# Fitting a nanobody to the helical face of an acyl carrier protein

A protein surface that mixes hydrocarbon with charge makes competing demands on its partner. Nonpolar side chains favor being covered, whereas carboxylates are costly to take out of water unless they receive a hydrogen bond or a countercharge. The site considered here, on an acyl carrier protein from Streptosporangiaceae, set leucine, isoleucine and valine among aspartate and glutamate. The binder was a nanobody of 122 residues.

Target sequence: MNTAVHPKIAAILRRIGQLPESTEITPGQKLQDDLGIDSLKLIDVVVNVEEELGVVLDDEDIHGFGTVGDIDRYVAGLTGS

Starting nanobody sequence: QVQLQESGGGLVQAGGSLRLSCAKSGRNYRLLEIGWFRQAPGKEREFVAAIEGFFPDTNYADSVKGRFTILRDKGMNTAYLQMNSLEPEDTAVYYCAADFVSRSSRGLEIFWGQGTQVTVSS

The predicted pose of the binder on its target:
């Protein structure tokens, strides 16, 4: 099991969450409680992930995202990894 | 377009329970929050309860705390309002309402259901 988060996803989370560039992003971190990603910011994350990774995230599936790992695993499934 | 459809209203005796449902249909919108409002005859529409689309956070009007519970399914196709210990003052038309972000315009939009009557008799 790969414990590293996709670099583009980590960069997006730091940028949208207004976190320092040095912030470690790990799969277990909670989007809201640990990274300060509220609902509007999460939509921005989704849009940026779609644009930068060339994927489409299903409108219903995104409601299951609670942790960084939820996003990372979902996107990995879309890219066939 | 998004459509919201309420169901589950009806007549119940004081102290009883009802469960309201709000079914969402439509595409190209991302749900931020869904909730319930109510309007009794001669009164303004008032907030009852809401639940966030992405996180488990809920919010309740003081008048319903401890008696009402808002729930949603995982995919956010249906939200529920479990109403317990009903009182005559809970009598109202209950409206489902939800805040969305359009995929195309990124604008916030609010959609409302048509309402379902809840009547609590003594």
């Amino acid at each position: 099991m790969n414990t590293a988060v996709h670099p583009k996803i980590a960069a997006i989370l730091r940028r949208i969450g207004q976190l320092p560039e040095s912030t470690e992003i790990t799969p277990g971190q909670k989007l809201q409680d640990d990274l300060g990603i509220d609902s509007l910011k999460l939509i921005d994350v989704v849009v940026n992930v779609e644009e930068e990774l060339g994927v489409v995230l299903d409108d219903e599936d995104i409601h299951g995202f609670g942790t960084v790992g939820d996003i990372d695993r979902y996107v990995a499934g879309l890219t066939g990894s | 377009q998004v459509q919201l459809q309420e169901s589950g209203g009806g007549l119940v005796q004081a102290g009883g329970s009802l469960r309201l449902s709000c079914a969402k249909s439509g595409r190209n919108y991302r749900l931020l929050e869904i909730g319930w409002f109510r309007q009794a005859p001669g009164k303004e529409r008032e907030f009852v309860a809401a639940i966030e689309g992405f996180f488990p956070d809920t919010n309740y009007a003081d008048s319903v705390k401890g008696r009402f519970t808002i729930l949603r399914d995982k995919g956010m196709n249906t939200a529920y309002l479990q109403m317990n210990s009903l009182e005559p003052e809970d009598t109202a038309v209950y409206y489902c309402a939800a805040d969305f972000v359009s995929r195309s315009s990124r604008g916030l939009e609010i959609f409302w259901g048509q309402g379902t009557q809840v009547t609590v008799s003594s």

All structures and outcomes were computed, with binding predicted from a model's rating of the interface and never measured. Residues are numbered sequentially along each chain, without an antibody numbering scheme. A script chose the replacements, all in the nanobody, and each variant was compared with the best design so far, called the reference.

At the start, the binder's three variable loops all reached the target. In CDR1, Arg30 paired with the target's Glu50 and Asp59, and Leu32 lay against its Ser39, Leu40 and Ile43. CDR2 presented Phe54 and Phe55, while CDR3 supplied Val101, Arg103 and Arg106. The framework residues Met76 and Asn77 met the target's His63 and Glu60, respectively.

## CDR1 and CDR2 along the helical face

Tyrosine in place of Glu52, with lysine in place of Phe55, produced a large predicted loss. Glu52 had donated its polarity to a hydrogen bond with the target's Ser39, and Phe55 had rested on the target's Gln32, Ile37 and Asp38. The variant could not be placed reliably, so its new contacts were unknown. Exchanging a broad ring for a flexible, charged chain may have removed useful packing, although the tyrosine could also have contributed.

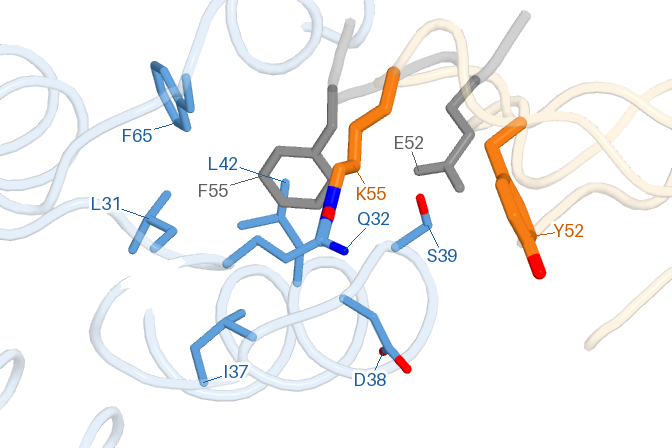
Lysine in place of Phe55 and tyrosine in place of Glu52 near the target's Gln32, Ile37, Asp38 and Ser39, with old side chains gray, new ones orange and target residues blue. Only one of the repeated predictions is pictured each time, with dashes for its possible hydrogen bonds; the text counts only contacts that most of the models share.

Phenylalanine in place of Arg30 and arginine in place of Leu108 gave a better predicted binder. Arg30 had formed two kinds of polar link, salt bridges to the target's Glu50 and Asp59 and a hydrogen bond to its Leu57 backbone, besides touching its Ile62. Phe30 gave up the polar links and covered the target's Ile43, Val46, Val47 and Ile62. Covering this nonpolar patch probably explained the gain, especially as the binder's Arg103 could still serve both acids. Position 108 made no lasting contact with either side chain, but its contribution was not isolated. Both replacements entered the reference.

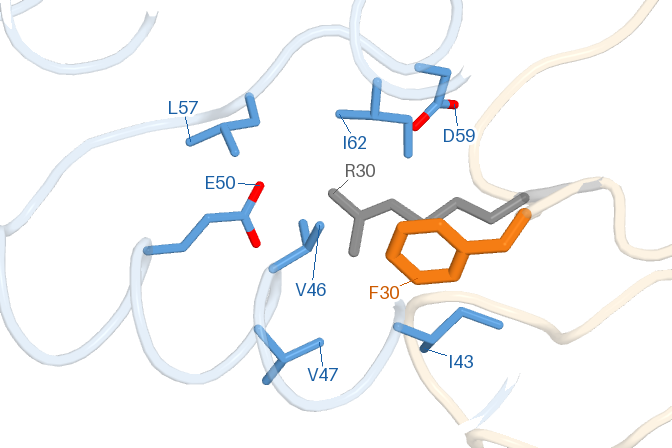
Phenylalanine in place of Arg30 among the target's Ile43, Val46, Val47, Glu50, Asp59 and Ile62.

With tyrosine in place of Leu31 and aspartate in place of Leu32, the design was far inferior by the score. The binder's Leu31 had touched the target's His63, and its Leu32 had covered the target's Ser39, Leu40 and Ile43. No dependable arrangement emerged for the new complex. A carboxylate facing leucine and isoleucine would lose water without finding a partner, which made Asp32 a plausible cause alongside the added bulk of Tyr31.

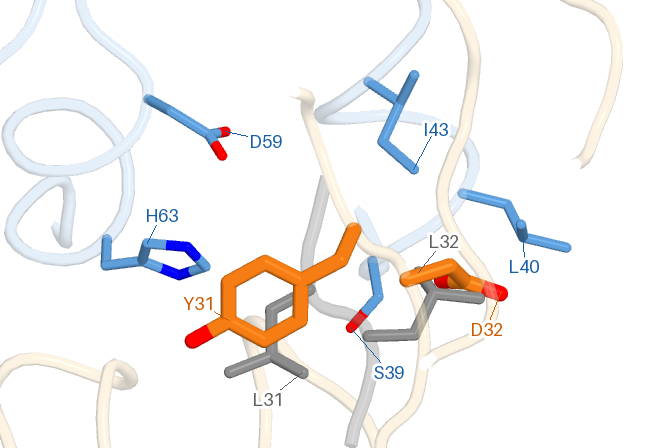
Aspartate in place of Leu32 and tyrosine in place of Leu31 beside the target's Ser39, Leu40, Ile43 and His63.

A large predicted loss followed arginine in place of Gly53 and tryptophan in place of Phe55. Trp55 touched the target's Gln32 and Asp38, as Phe55 had. Gly53, however, had hydrogen-bonded through its backbone to the target's His63, whereas Arg53 lay against that histidine and made a salt bridge and a backbone hydrogen bond with the target's Asp59. The binder's Lys24, Phe30 and Leu31 also gained contacts with Asp59, while Arg103 lost its bridge there. The additional polar links may have come at the cost of a disturbed fit.

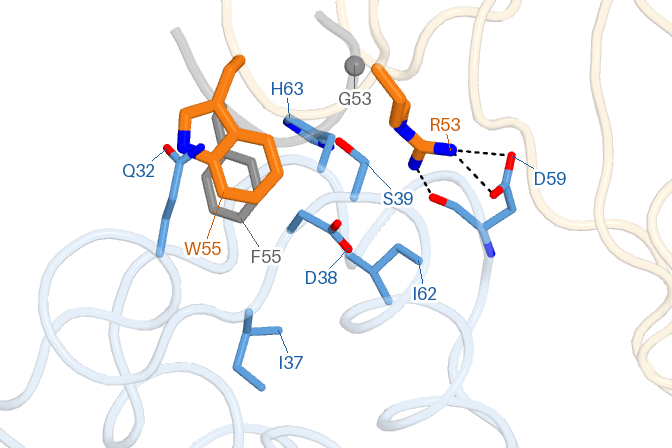
Tryptophan in place of Phe55 and arginine in place of Gly53 near the target's Gln32, Asp38, Asp59 and His63.

## The surface around the target's Ile43 and Ile62

The variant carrying arginine in place of Phe30, tyrosine in place of Phe54 and glycine in place of Arg106 was a much poorer predicted binder. Tyr54 retained the old ring's contacts with the target's Ser39, Leu42, Ile43, Ile62 and His63. Arg30 recovered its salt bridges but left the target's Val46, Val47 and Ile62, and Gly106 no longer reached Val47 either. The binder's Lys74 gained a contact, but Asn77 lost its bond to the target's Glu60, and Arg103 lost its links to the target's Glu50 and Leu57. Uncovering the valines was a likely part of the cost.

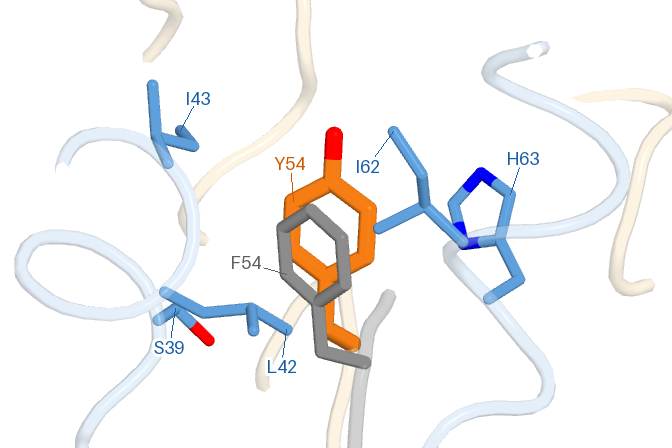
Tyrosine in place of Phe54 among the target's Ser39, Leu42, Ile43, Ile62 and His63.

Leucine in place of Phe30, combined with valine in place of Leu31, led to a predicted loss. Leu30 still touched the target's Ile43 and Ile62, but met its Asp59 and His63 instead of Val46 and Val47. Val31 stayed against His63 and added a backbone hydrogen bond to it. Hydrophobic character alone thus seemed insufficient at position 30, where the smaller side chain did not span the patch.

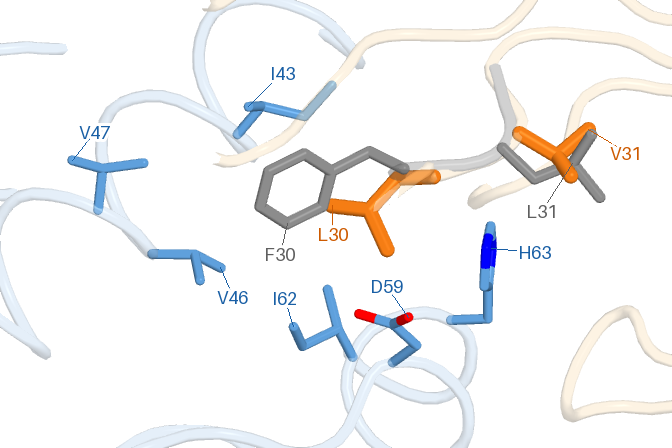
Leucine in place of Phe30 and valine in place of Leu31 near the target's Ile43, Val46, Val47, Ile62 and His63.

Phenylalanine in place of Tyr29, histidine in place of Phe30 and phenylalanine in place of Leu31 together made the design markedly inferior by the score. Tyr29 had only grazed the target's Asp59, so the more substantial contacts at stake were those of Phe30 with the nonpolar patch and Leu31 with the target's His63. The binding geometry became uncertain. Histidine's smaller, polar ring may have suited the patch poorly, and a ring at position 31 may have crowded the loop.

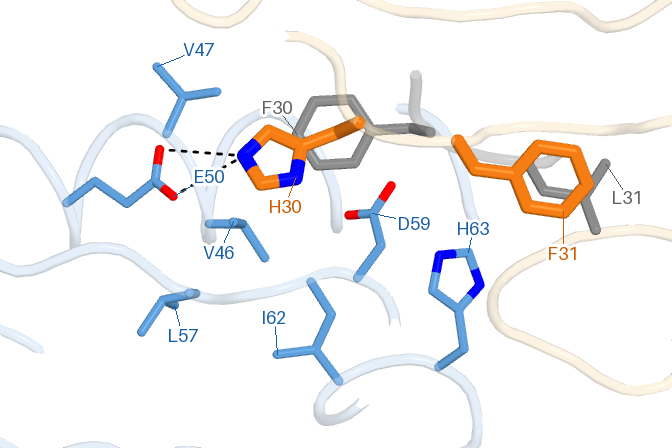
Histidine in place of Phe30 and phenylalanine in place of Leu31 near the target's Val46, Val47, Ile62 and His63.

Alanine in place of Arg27, lysine in place of Phe30 and glutamate in place of Gly53 brought a steep predicted loss. Arg27 had been only marginally in touch with the target's Asp59. The other replacements put charges where a ring had covered hydrocarbon and where glycine had bonded to the target's His63. Either could have been costly, but without a trustworthy model of the complex the cause remained open.

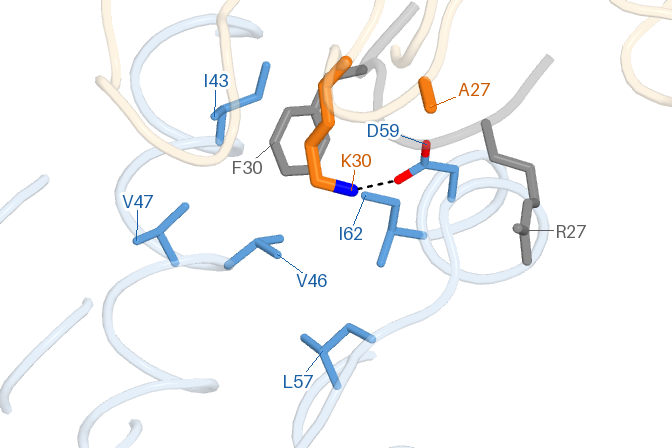
Lysine in place of Phe30 and alanine in place of Arg27 near the target's Ile43, Val46, Val47, Asp59 and Ile62.

A poorer predicted binder resulted from valine in place of Leu31, methionine in place of Phe54 and isoleucine in place of Val101. Each kept its predecessor's partners on the target: His63 for Val31, Ile43 for Ile101, and Ser39, Leu42, Ile43, Ile62 and His63 for Met54. The contacts therefore did not explain the loss. Flexible methionine may simply have filled the space less well than a rigid ring.

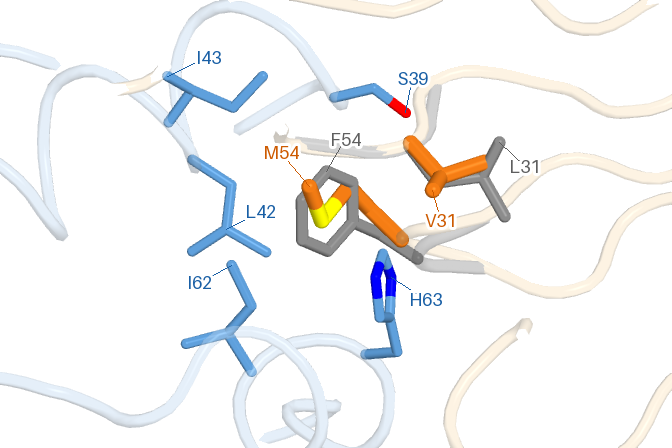
Methionine in place of Phe54 and valine in place of Leu31 beside the target's Ser39, Leu42, Ile43, Ile62 and His63.

Tyrosine in place of Gly53 and lysine in place of Arg106 were, as a pair, inferior by the score. Lysine preserved both the positive charge and the contact with the target's Val47. Tyr53 leaned on the target's His63 but lacked glycine's backbone hydrogen bond, making it the more evident suspect.

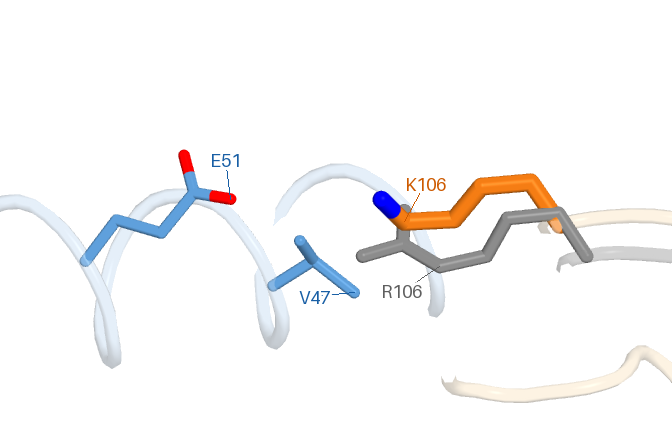
Lysine in place of Arg106 beside the target's Val47 and Glu51.

Tyrosine in place of both Glu52 and Phe54 yielded a predicted loss. Glu52 had only brushed the target's Gln32 and Ser39 in this reference, and Tyr52 made no persistent contact. Tyr54 kept the phenylalanine's packing and added contact with the target's Asp59, including a hydrogen bond, while the binder's Arg103 lost its salt bridge to that acid. The new bond may therefore have displaced an existing interaction.

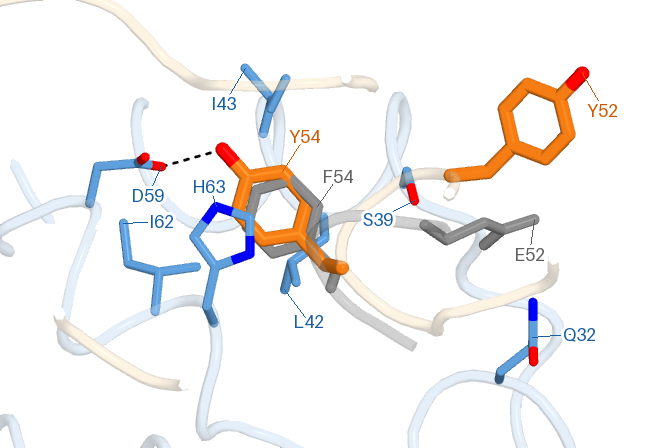
Tyrosine in place of Phe54 and Glu52 near the target's Gln32, Ser39, Ile43, Asp59 and His63.

The combination of tryptophan in place of Phe30, threonine in place of Phe54 and isoleucine in place of Arg106 was a far poorer predicted binder. Trp30 covered the same patch as phenylalanine and also hydrogen-bonded to the target's Asp59. Thr54 bonded to the target's His63 and still touched Leu42, but abandoned Ser39, Ile43 and Ile62. Ile106 scarcely reached the target's Val47, and the binder's Asn77 lost its bond to the target's Glu60. With so much lost elsewhere, tryptophan itself could not be judged.

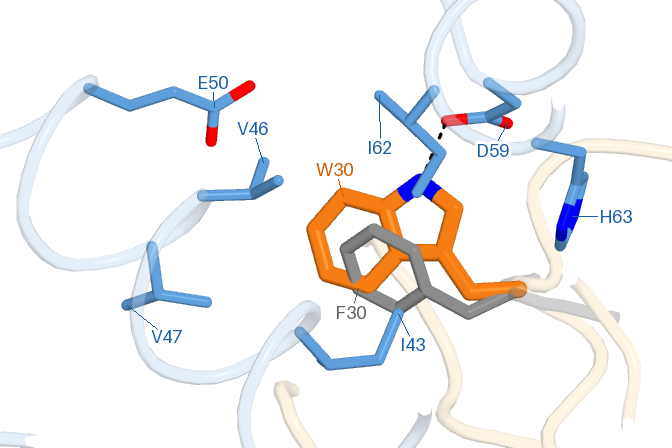
Tryptophan in place of Phe30 among the target's Ile43, Val46, Val47, Asp59 and Ile62.

## The rim of the interface

Glycine in place of Asn28, threonine in place of Ser105 and methionine in place of Arg106 delivered a predicted gain. Gly28 kept the backbone hydrogen bond to the target's Asp59, and position 105 remained out of steady contact. Met106 lay on the target's Val47 as arginine had, offering a long chain without a charge. The binder's Arg27 also acquired a salt bridge to the target's Asp58, perhaps because glycine let CDR1 adjust. No single replacement could take the credit, and all three were carried forward.

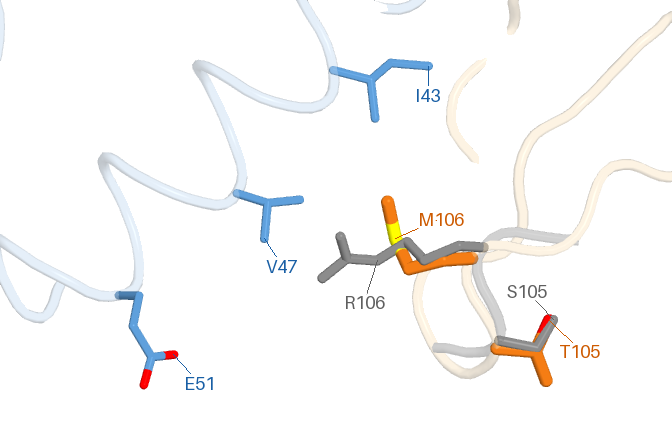
Methionine in place of Arg106 and threonine in place of Ser105 near the target's Ile43, Val47 and Glu51.

Serine in place of Leu31, alanine in place of Glu33 and serine in place of Glu52 left predicted binding about the same. Ser31 only skimmed the target's His63, and position 33 had no lasting contact before or after. Ser52 lost the hydrogen bond that Glu52 made to the target's Ser39 in this reference. Neither that bond nor the leucine's packing appeared essential, and the reference was retained.

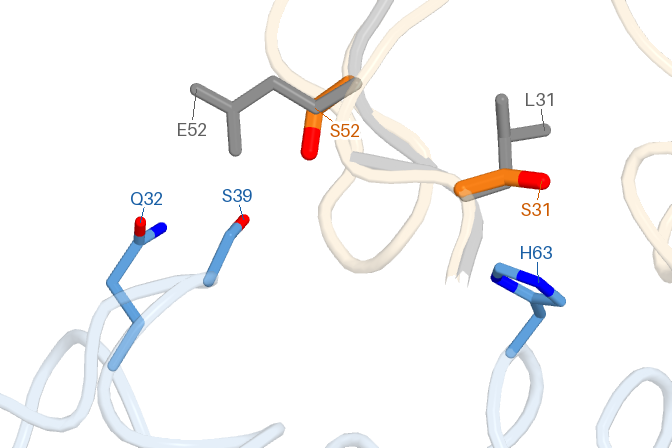
Serine in place of Glu52 and Leu31 beside the target's Gln32, Ser39 and His63.

With threonine in place of Leu31, alanine in place of Glu33 and leucine in place of Phe100, the design was superior by the score. Thr31 touched the target's His63 more lightly than leucine had, and positions 33 and 100 stayed out of steady contact. The one addition lay elsewhere, between the binder's Phe55 and the target's Ile37. The local contacts did not account for the gain, which may have reflected a resettling of the loops. This variant became the reference.

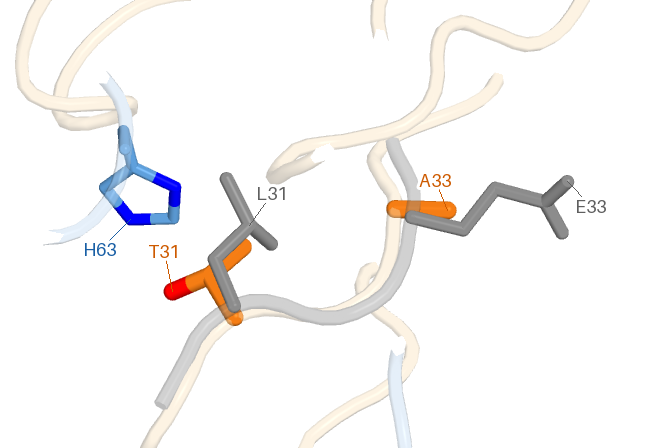
Threonine in place of Leu31 and alanine in place of Glu33, shown with the target's His63.

## Contacts near the target's Asp59 and His63

Tyrosine in place of Phe30 and threonine in place of Phe54 made a poorer predicted binder. Tyr30 hydrogen-bonded to the target's Glu50 and Leu57 backbone and reached Asp59, but left Val47. Thr54 retained packing only on the target's Leu42, with a hydrogen bond to His63. The binder's Lys24 and Thr31 gained polar links to the target's Asp59, while Arg103 lost its links to Asp59 and Leu57. The new bonds apparently did not repay the lost packing and the displaced arginine.

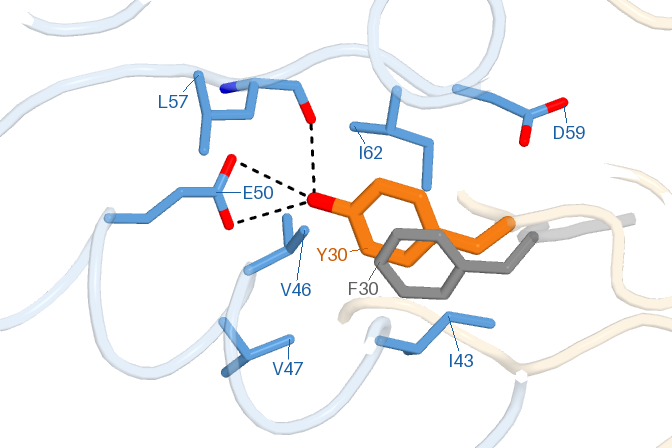
Tyrosine in place of Phe30 among the target's Ile43, Val46, Val47, Glu50, Leu57 and Asp59.

Serine in place of Gly53 and threonine in place of Val101 caused a large predicted loss. Ser53 still hydrogen-bonded to the target's His63, though the original backbone bond was gone, and the binder's Gly75 gained a backbone bond to the same histidine. Thr101 remained on the target's Ile43. These modest changes did not readily explain so large an effect. Crowding at position 53 and a hydroxyl set against isoleucine were both possible costs.

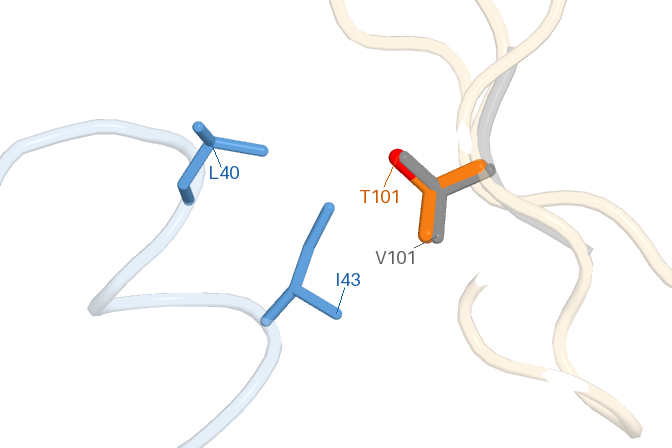
Threonine in place of Val101 beside the target's Leu40 and Ile43.

Arginine in place of Phe30, leucine in place of Thr31 and alanine in place of Gly53 proved far inferior by the score. Arg30 bridged to the target's Glu50 and Asp59 but kept only Ile43 of the nonpolar patch. Leu31 grazed the target's His63 as threonine had, and Ala53 preserved the backbone bond. The binder's Glu52 regained its bond to the target's Ser39, but Phe55 withdrew from the target's Ile37 and Leu42, and Arg103 from its Leu57 backbone. Reduced packing in both CDR1 and CDR2 was the likeliest explanation.

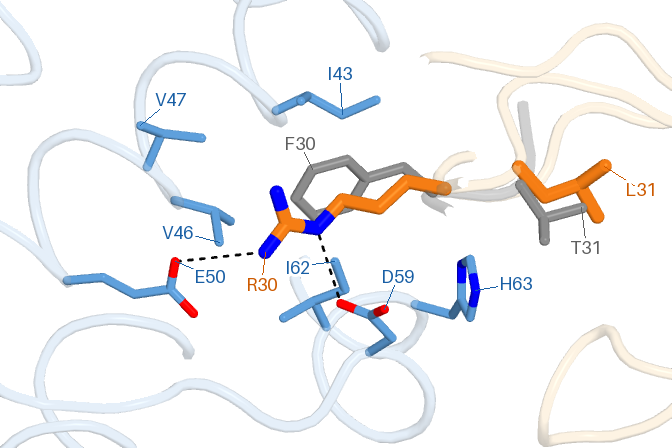
Arginine in place of Phe30 and leucine in place of Thr31 near the target's Ile43, Val46, Val47, Glu50, Asp59 and His63.

## The interface as a whole

The best design carried Gly28, Phe30, Thr31, Ala33, Leu100, Thr105, Met106 and Arg108. It was a far better predicted binder than the starting nanobody, and its interface was modelled with confidence.

Final nanobody sequence: QVQLQESGGGLVQAGGSLRLSCAKSGRGYFTLAIGWFRQAPGKEREFVAAIEGFFPDTNYADSVKGRFTILRDKGMNTAYLQMNSLEPEDTAVYYCAADLVSRSTMGREIFWGQGTQVTVSS

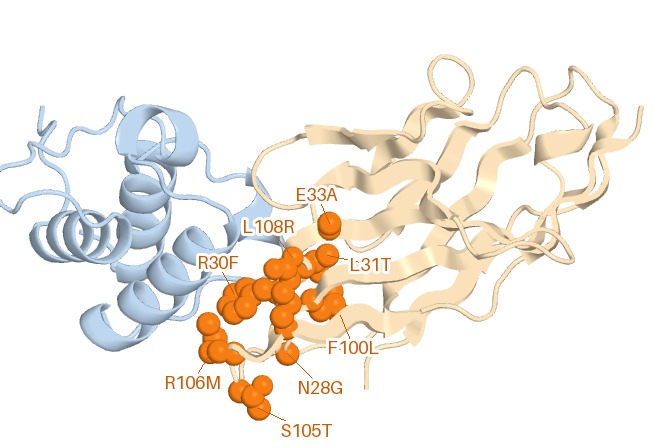
The final complex, with the target pale blue, the binder pale orange and side chains that differ from the start shown as orange spheres.

The predictions favored broad nonpolar coverage of this target. Phenylalanine was preferred at binder position 30, over the target's Ile43, Val46, Val47 and Ile62, and at position 54, over its Ser39, Leu42, Ile43, Ile62 and His63. Phe55 extended the coverage to the target's Leu31, Gln32, Ile37 and Asp38. The binder's Leu32 and Val101 added aliphatic contact with the target's Ile43, and Met106 with its Val47.

The favored polar contacts bordered this surface: the binder's Arg103 with the target's Glu50, Asp59 and Leu57 backbone, Asn77 with the target's Glu60, and the Gly53 backbone with the target's His63. Small polar residues were accommodated at binder position 31.

Because replacements always came in groups, these preferences remained inferences. The predictions argued against charge at binder positions 30 and 32, rings at 31, any side chain at 53, a smaller residue at 54, and new polar bonds obtained at the expense of nonpolar packing or the contacts of Arg103.